Engineer: The target is a DUF6471 domain-containing protein from Alphaproteobacteria, possibly just one domain of it.

Target sequence: MVERTDWEEKAKGIIRGEMARRGVTYAQLVERLREIGVEENERNLRNKVSRGKFTAGFLLQILSALKIATLSVD

The starting design, a 75-residue minibinder: SETEAEKILKEQFEILRDFIRKNGGKNAKLDEKLLEEAYKEAYEELRKEGIKEVSEEAAAALLAALLYGKLRENS

Structure prediction before any mutation:
């Protein structure tokens, strides 16, 4: 019994935790996403993270913007 | 003999792998290797726990969480 919400809540926690650890606000995350070619506004980003419902690609884009994945040079 | 959960997990793995290949930077090969390791672990978890069905979002979340752990270990 692996619940969808358990894994999705973990992904949400990872993103929020790394933002807090790095001192990155949602506004700054939006800007970082734009730098790697991802258009997003702060309201939509907050909603997606709050719901914990991501496409696989969007999850990787966020991790790259937080400098965890290597999708962009850094 | 492959379950629905295993099929969905494989599909999500392939989407992530293709994404890394298309958008990856200088370390894309390492990211792909770590994703493949995460996939193997997720696959074994599905079989060990007898999970027969999983949503696309849940499978993606599982893979991302495992990949994140591996990225942290290698940073």

Where does it sit on the target?

Analyst: All the structures and binding outcomes here are predictions, with no measurements behind them. The site is mostly helical. Binder helix 1 lies against target Ala56, Leu60 and Leu71, while helix 2 hydrogen-bonds to target Thr70. Helix 3 runs from target Trp7 and Glu8 past Ile14 to Glu18.

Engineer: Does changing the binder's phenylalanine 19 to tyrosine improve predicted binding?

Analyst: No, predicted binding is worse. Phe19, in helix 1, rests against target Gly57, Leu60, Gln61 and Leu71. The variant has no reliable pose, so its contacts are unknown, but burying the added hydroxyl may be costly. The start remains the parent sequence, meaning the best design so far, on which each edit is made.

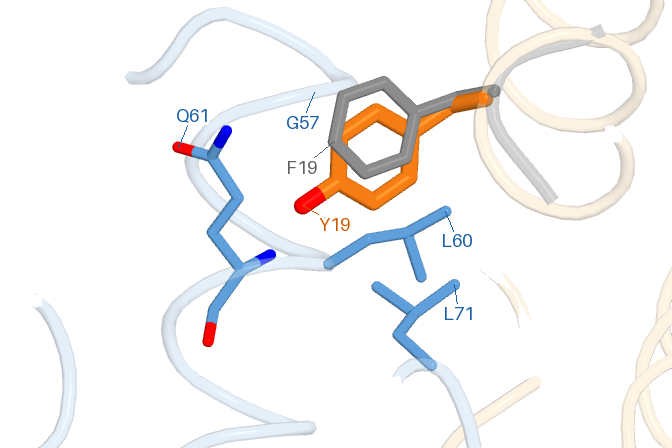
Phenylalanine 19 to tyrosine, overlaid on the earlier pose, with the old side chain gray, the new one orange, and target Gly57, Leu60, Gln61 and Leu71 blue. In every panel, a dashed line is a polar contact in that particular model; the text counts only contacts that most of the models share.

Engineer: With leucine 16 to methionine, is binding expected to be tighter or looser than for the parent sequence?

Analyst: Far tighter in the prediction, so Met16 is carried forward. Like leucine, this helix 1 residue touches target Ala56 and Leu60. Elsewhere, binder Ile15 gains target Ala56, while binder Phe19, Ile20 and Ala58 lose target Gly57, Leu60 and Arg4, respectively. Flexible methionine may let the helix settle better, though the contacts hardly explain so large a gain.

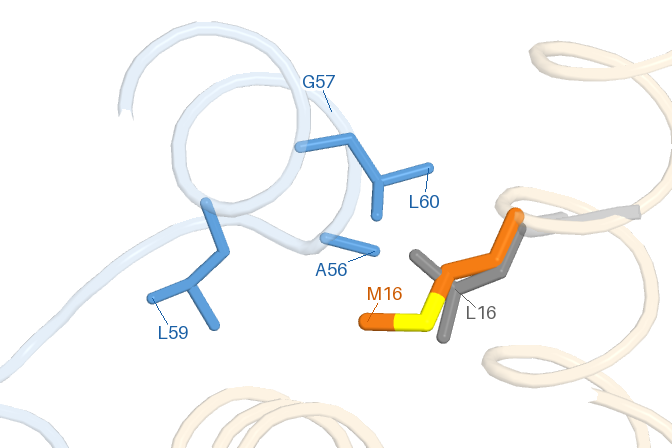
Leucine 16 to methionine, with target Ala56, Gly57, Leu59 and Leu60.

Engineer: True or false: leucine 71 to phenylalanine, with arginine 72 to alanine, strengthens modelled binding.

Analyst: False; modelled binding gets much weaker. In helix 3, binder Phe71 keeps leucine's contacts with target Ile68 and Ala69. Ala72 gives up the salt bridge to target Glu18, although it also removes a positive charge near target Arg21. The lost bridge is a plausible cause, but the edits aren't separated.

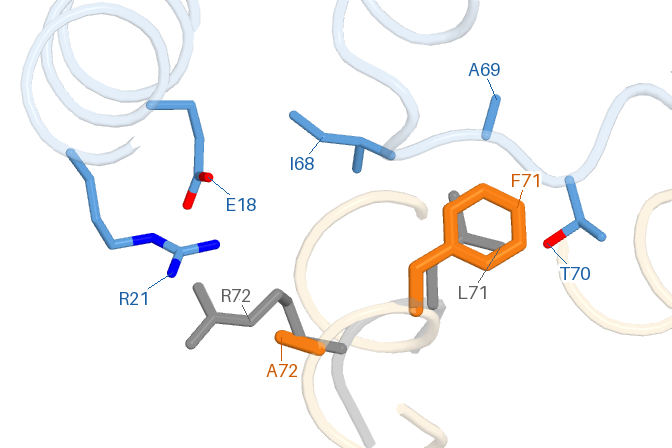
Leucine 71 to phenylalanine and arginine 72 to alanine, with target Glu18, Arg21, Ile68 and Ala69.

Engineer: Does alanine 58 to aspartate, with leucine 62 to phenylalanine, improve computed binding?

Analyst: No, computed binding is far worse. Both sit in helix 3. Ala58 makes a backbone hydrogen bond to target Glu8, whereas Asp58 presses against target Trp7 and Glu8, bringing negative charges together. Phe62 touches target Trp7, as leucine does. Repulsion, the bulkier ring or both could be responsible.

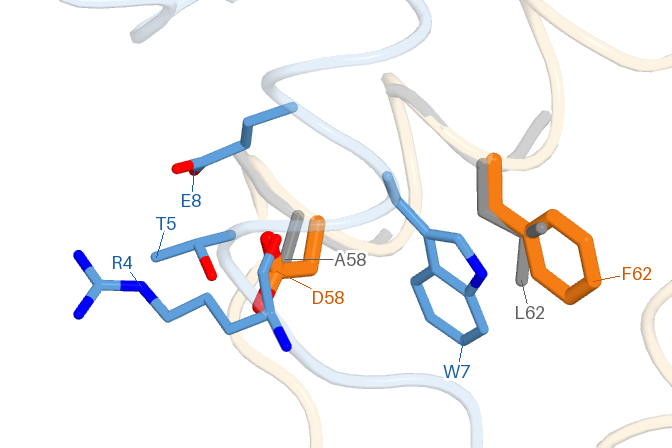
Alanine 58 to aspartate and leucine 62 to phenylalanine, with target Arg4, Trp7 and Glu8.

Engineer: Is the design with only leucine 62 to isoleucine predicted to bind more tightly or more loosely?

Analyst: Much more loosely, by prediction. Ile62 still meets target Trp7, but binder Ile51 loses that ring and binder Ala65 gains it. Isoleucine branches closer to the backbone, which may disturb the fit around the tryptophan despite similar hydrophobicity.

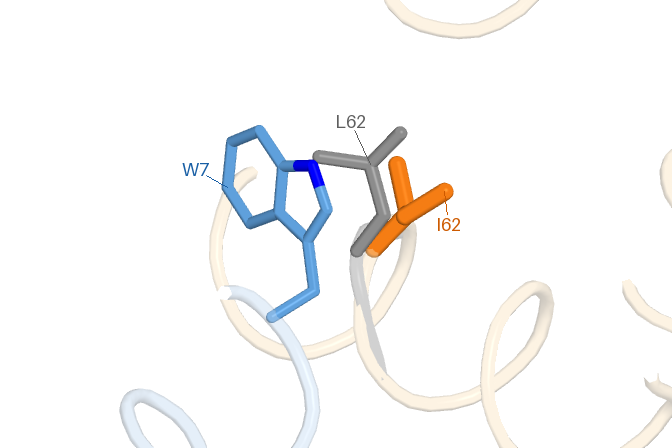
Leucine 62 to isoleucine, with target Trp7.

Engineer: True or false: alanine 58 to arginine, with tyrosine 68 to threonine, strengthens predicted binding.

Analyst: False; predicted binding is far weaker, and the binder cannot be placed with confidence. In the parent sequence, Tyr68 of helix 3 lies against target Ile14, Glu18 and Ile68 and hydrogen-bonds to that glutamate. Threonine is probably too short to do the same, and arginine may crowd the spot beside target Glu8. Either edit could account for the loss.

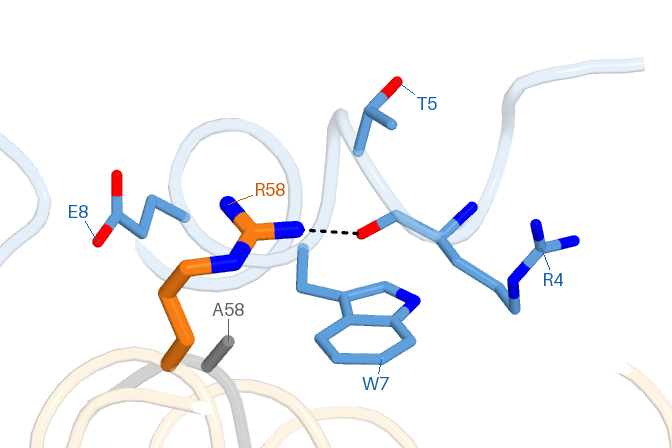
Alanine 58 to arginine, with target Arg4, Thr5, Trp7 and Glu8.

Engineer: Does isoleucine 20 to glutamate improve modelled binding?

Analyst: No, it makes modelled binding much worse, with no dependable pose. Ile20, in helix 1, touches target Leu71. A carboxylate there would probably shed water without finding a polar partner in return.

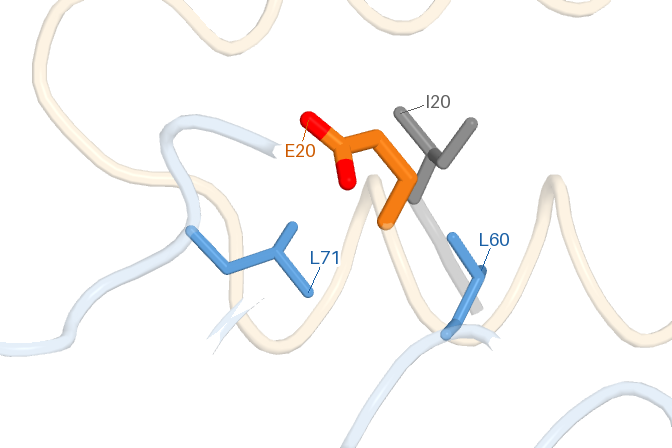
Isoleucine 20 to glutamate, with target Leu60 and Leu71.

Engineer: Should alanine 58 to aspartate, with alanine 65 to isoleucine, tighten or loosen binding?

Analyst: Neither; the design is predicted to bind about as well, and the parent sequence stays. Ala65, in helix 3, only grazes target Lys10 and Ile14, while Ile65 sits against both, plus target Trp7 and Ala11. Asp58 again puts negative charge near target Glu8, as binder Glu57 now does too. Better packing may be offsetting repulsion.

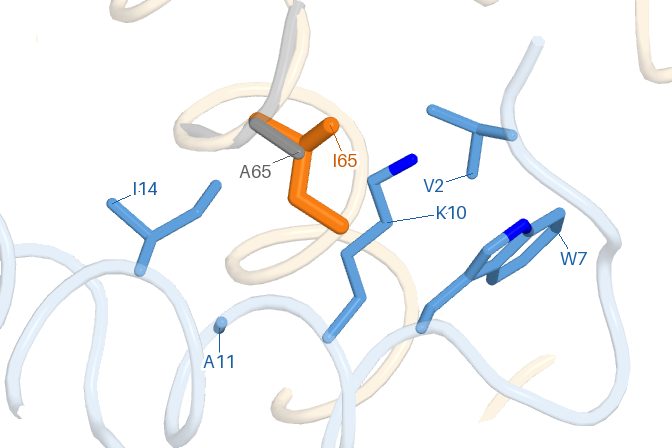
Alanine 65 to isoleucine, with target Trp7, Lys10, Ala11 and Ile14.

Engineer: True or false: asparagine 23 to glutamine, with alanine 65 to isoleucine, strengthens computed binding.

Analyst: True, computed binding improves, and both edits join the parent sequence. In helix 1, position 23 trades a backbone hydrogen bond with target Ser72 for packing against target Leu71. Ile65 again reaches target Trp7, Lys10, Ala11 and Ile14. Binder Ala58 gains target Arg4, and binder Glu57 nears target Glu8. Together with the previous design, this suggests that Ile65 helps and Asp58 hurts, though Gln23 may contribute.

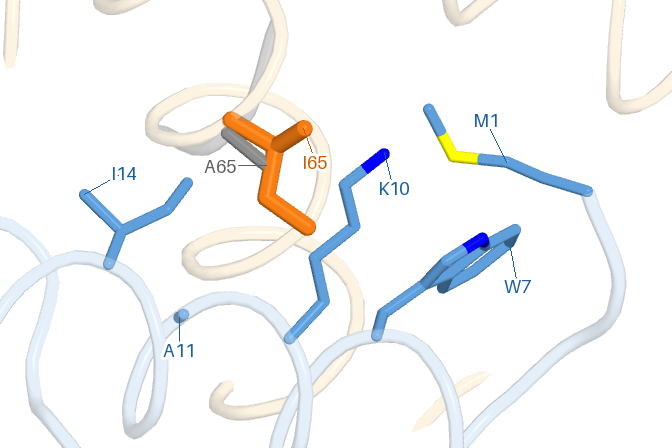
Alanine 65 to isoleucine, with target Met1, Trp7, Lys10, Ala11 and Ile14.

Engineer: Does isoleucine 20 to methionine, with serine 55 to arginine, improve predicted binding?

Analyst: No, predicted binding is far worse. Met20 keeps isoleucine's contact with target Leu71 and adds target Leu60. Binder position 55, in a loop, only brushes target Glu8 with either side chain, so arginine gains no salt bridge. These contacts don't explain the drop.

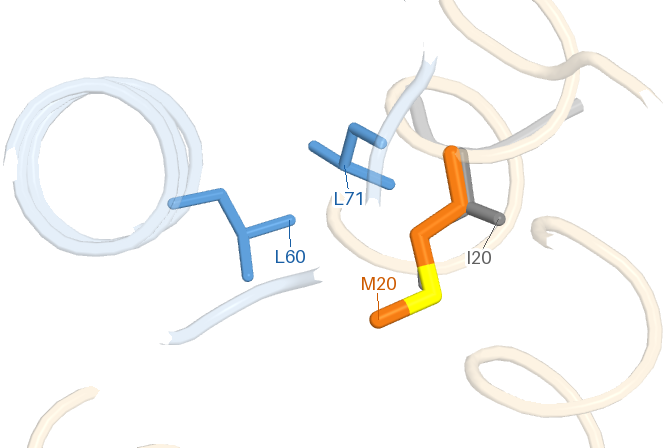
Isoleucine 20 to methionine, with target Leu60 and Leu71.

Engineer: With glutamate 45 to tyrosine and leucine 71 to phenylalanine, is the expected binding tighter or looser?

Analyst: It is expected to be looser. Glu45, in helix 2, has no lasting contact, while Tyr45 reaches target Val2 and Trp7. Binder Ala58 also gains that tryptophan, and binder Phe71 retains target Ile68 and Ala69. Both designs containing Phe71 fare worse, so the ring may fit poorly, but neither isolates it.

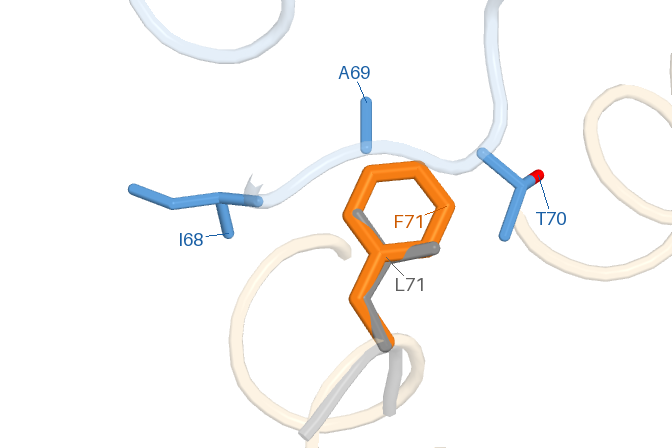
Leucine 71 to phenylalanine, with target Ile68, Ala69 and Thr70.

Engineer: True or false: glutamine 12 to aspartate, with aspartate 31 to tyrosine, strengthens modelled binding.

Analyst: False; modelled binding gets weaker. In helix 1, Asp12 touches target Ala56 more fully than glutamine does. In helix 2, Asp31 hydrogen-bonds to both the backbone and side chain of target Thr70. Tyr31 keeps only the backbone bond, while lying against target Ala69, Thr70 and Leu71. Binder Ile20 gains target Leu60, and binder Glu57 leaves target Glu8 for Phe54. The added packing may not repay the lost hydrogen bond, or Asp12's charge may be unwelcome.

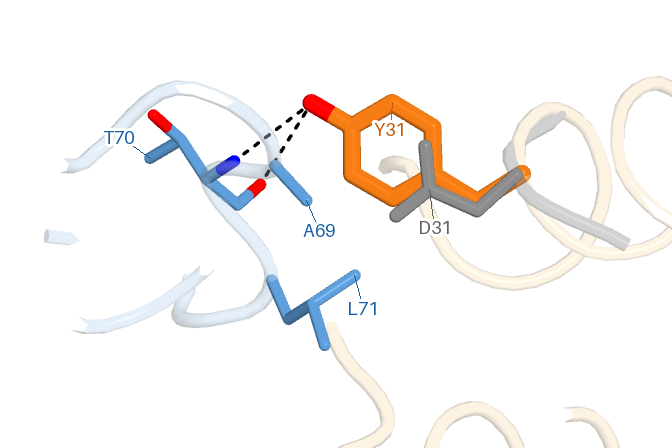
Aspartate 31 to tyrosine, with target Ala69, Thr70 and Leu71.

Engineer: Does alanine 64 to phenylalanine, with leucine 67 to phenylalanine, improve computed binding?

Analyst: Yes, computed binding improves, and both helix 3 edits are kept. Ala64 touches only target Leu59, whereas Phe64 also reaches target Ala11, Ile14, Ile15 and Leu63. Leu67 skims target Leu60, while Phe67 settles against it and target Leu63. Binder Glu57 shifts from target Glu8 to Phe54, and binder Ile65 loses target Ala11. The rings probably fill hydrophobic space between target helices, though their separate shares are unknown.

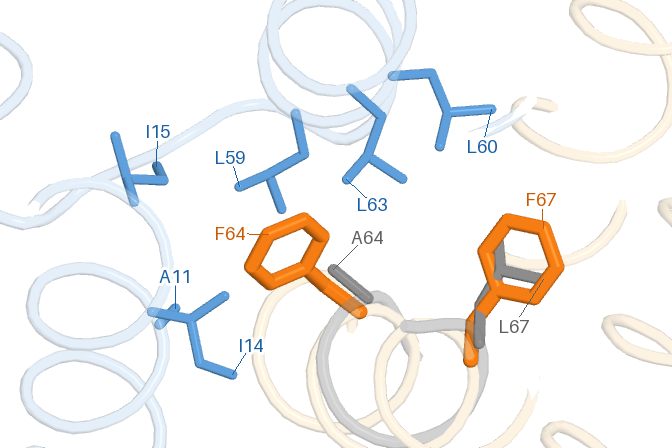
Alanine 64 and leucine 67 to phenylalanine, with target Ala11, Ile14, Ile15, Leu59, Leu60 and Leu63.

Engineer: Should alanine 58 to glutamate, with alanine 60 to tryptophan, give tighter or looser binding than the parent sequence?

Analyst: Far looser, according to the prediction. Glu58 forms a salt bridge with target Arg4, but loses the backbone hydrogen bond to target Glu8 and brings a like charge beside it. In helix 3, Trp60 extends alanine's contact with target Ala56 to Phe54 and Leu59. Among other shifts, binder Ile15 loses target Ala56, and binder Glu57 loses target Lys53 and Phe54. Bulk or repulsion may be unseating the binder.

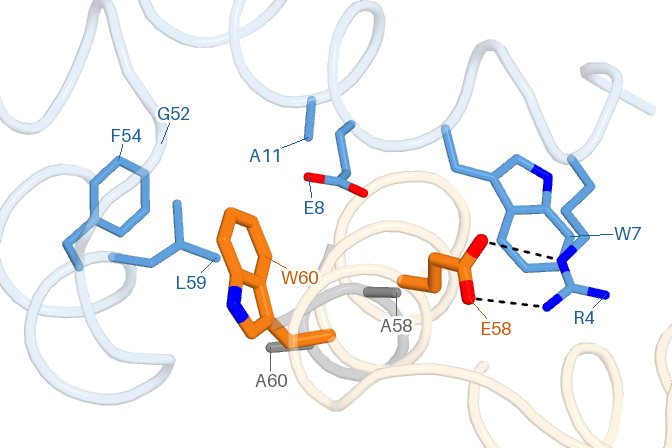
Alanine 58 to glutamate and alanine 60 to tryptophan, with target Arg4, Trp7, Glu8, Phe54 and Leu59.

Engineer: True or false: alanine 60 to tryptophan, with leucine 62 to valine, strengthens predicted binding.

Analyst: False; predicted binding is much weaker, and no trustworthy pose emerges. Tryptophan may be too large where Ala60 meets target Ala56. Valine, like isoleucine, branches near the backbone and may fit target Trp7 less well than leucine does.

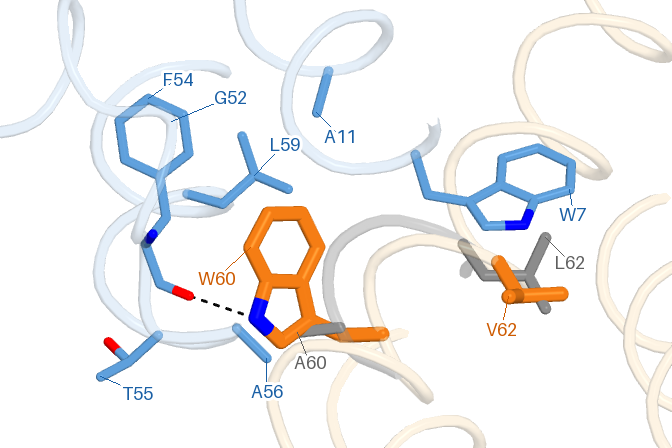
Alanine 60 to tryptophan and leucine 62 to valine, with target Trp7, Phe54, Ala56 and Leu59.

Engineer: Does phenylalanine 19 to histidine, with phenylalanine 64 to leucine, improve modelled binding?

Analyst: No, modelled binding is far worse. The more polar His19 keeps target Leu60 but exchanges target Gln61 for Gly57. Leu64 retains target Ala11, Leu59 and Leu63 but falls short of Ile14 and Ile15, and binder Glu57 loses target Phe54. Both edits plausibly reduce hydrophobic burial.

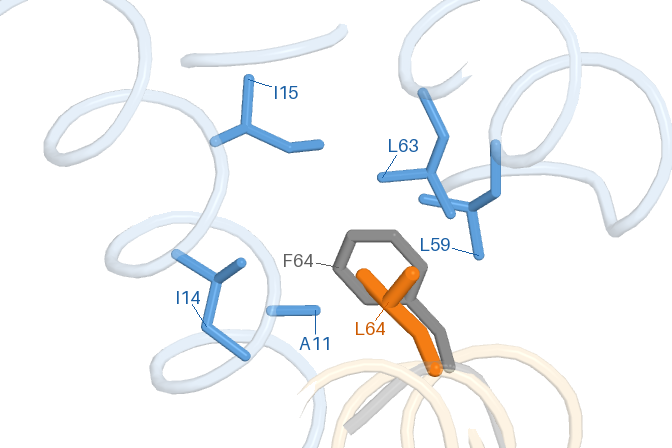
Phenylalanine 64 to leucine, with target Ala11, Ile14, Ile15, Leu59 and Leu63.

Engineer: Is the design with tyrosine 43 to valine expected to bind more tightly or more loosely?

Analyst: Neither; it is expected to bind about as well, so the parent sequence keeps tyrosine. Neither side chain at this helix 2 position makes a persistent contact with the target, which may explain the tolerance.

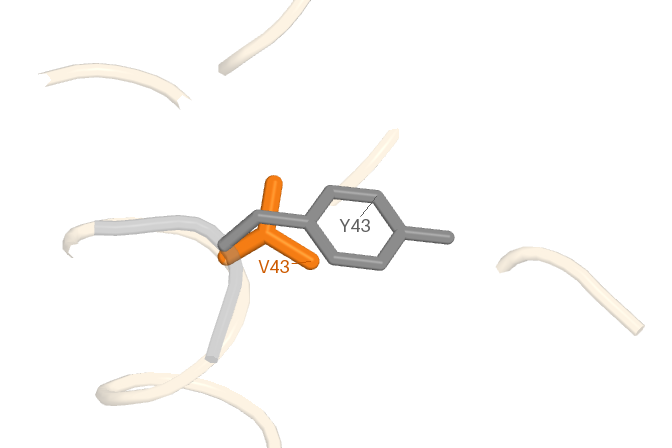
Tyrosine 43 to valine, with no target residue close enough to draw.

Engineer: Which design is best overall?

Analyst: The one carrying Met16, Gln23, Phe64, Ile65 and Phe67. It is predicted to bind far better than the start, with a confidently modelled interface.

Its sequence: SETEAEKILKEQFEIMRDFIRKQGGKNAKLDEKLLEEAYKEAYEELRKEGIKEVSEEAAAALLFILFYGKLRENS

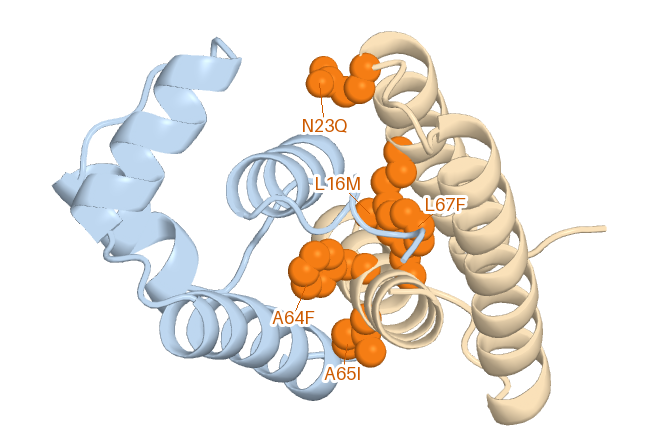
The final complex, with the target pale blue, the binder pale orange and side chains that differ from the start as orange spheres.

Engineer: What does this target want from a binder?

Analyst: The predictions favor a closely fitted hydrophobic face. On binder helix 1, that means flexible Met16 against target Ala56 and Leu60, with nonpolar Phe19 and Ile20 nearby. On helix 3, it means leucine at 62 against target Trp7, isoleucine at 65, and phenylalanines at 64 and 67 covering the patch around target Leu63. The support for positions 64, 65 and 67 comes from paired edits.

Also on paired evidence, they favor small alanines at binder positions 58 and 60, and keeping the polar links: binder Asp31 to target Thr70, and binder Tyr68 and Arg72 to target Glu18. They disfavor added polarity at binder positions 19 and 20, branching near the backbone at 62, and probably an acid at 58 beside target Glu8. Extra contacts alone do not ensure better predicted binding; a larger side chain seems to help only where the target has room for it.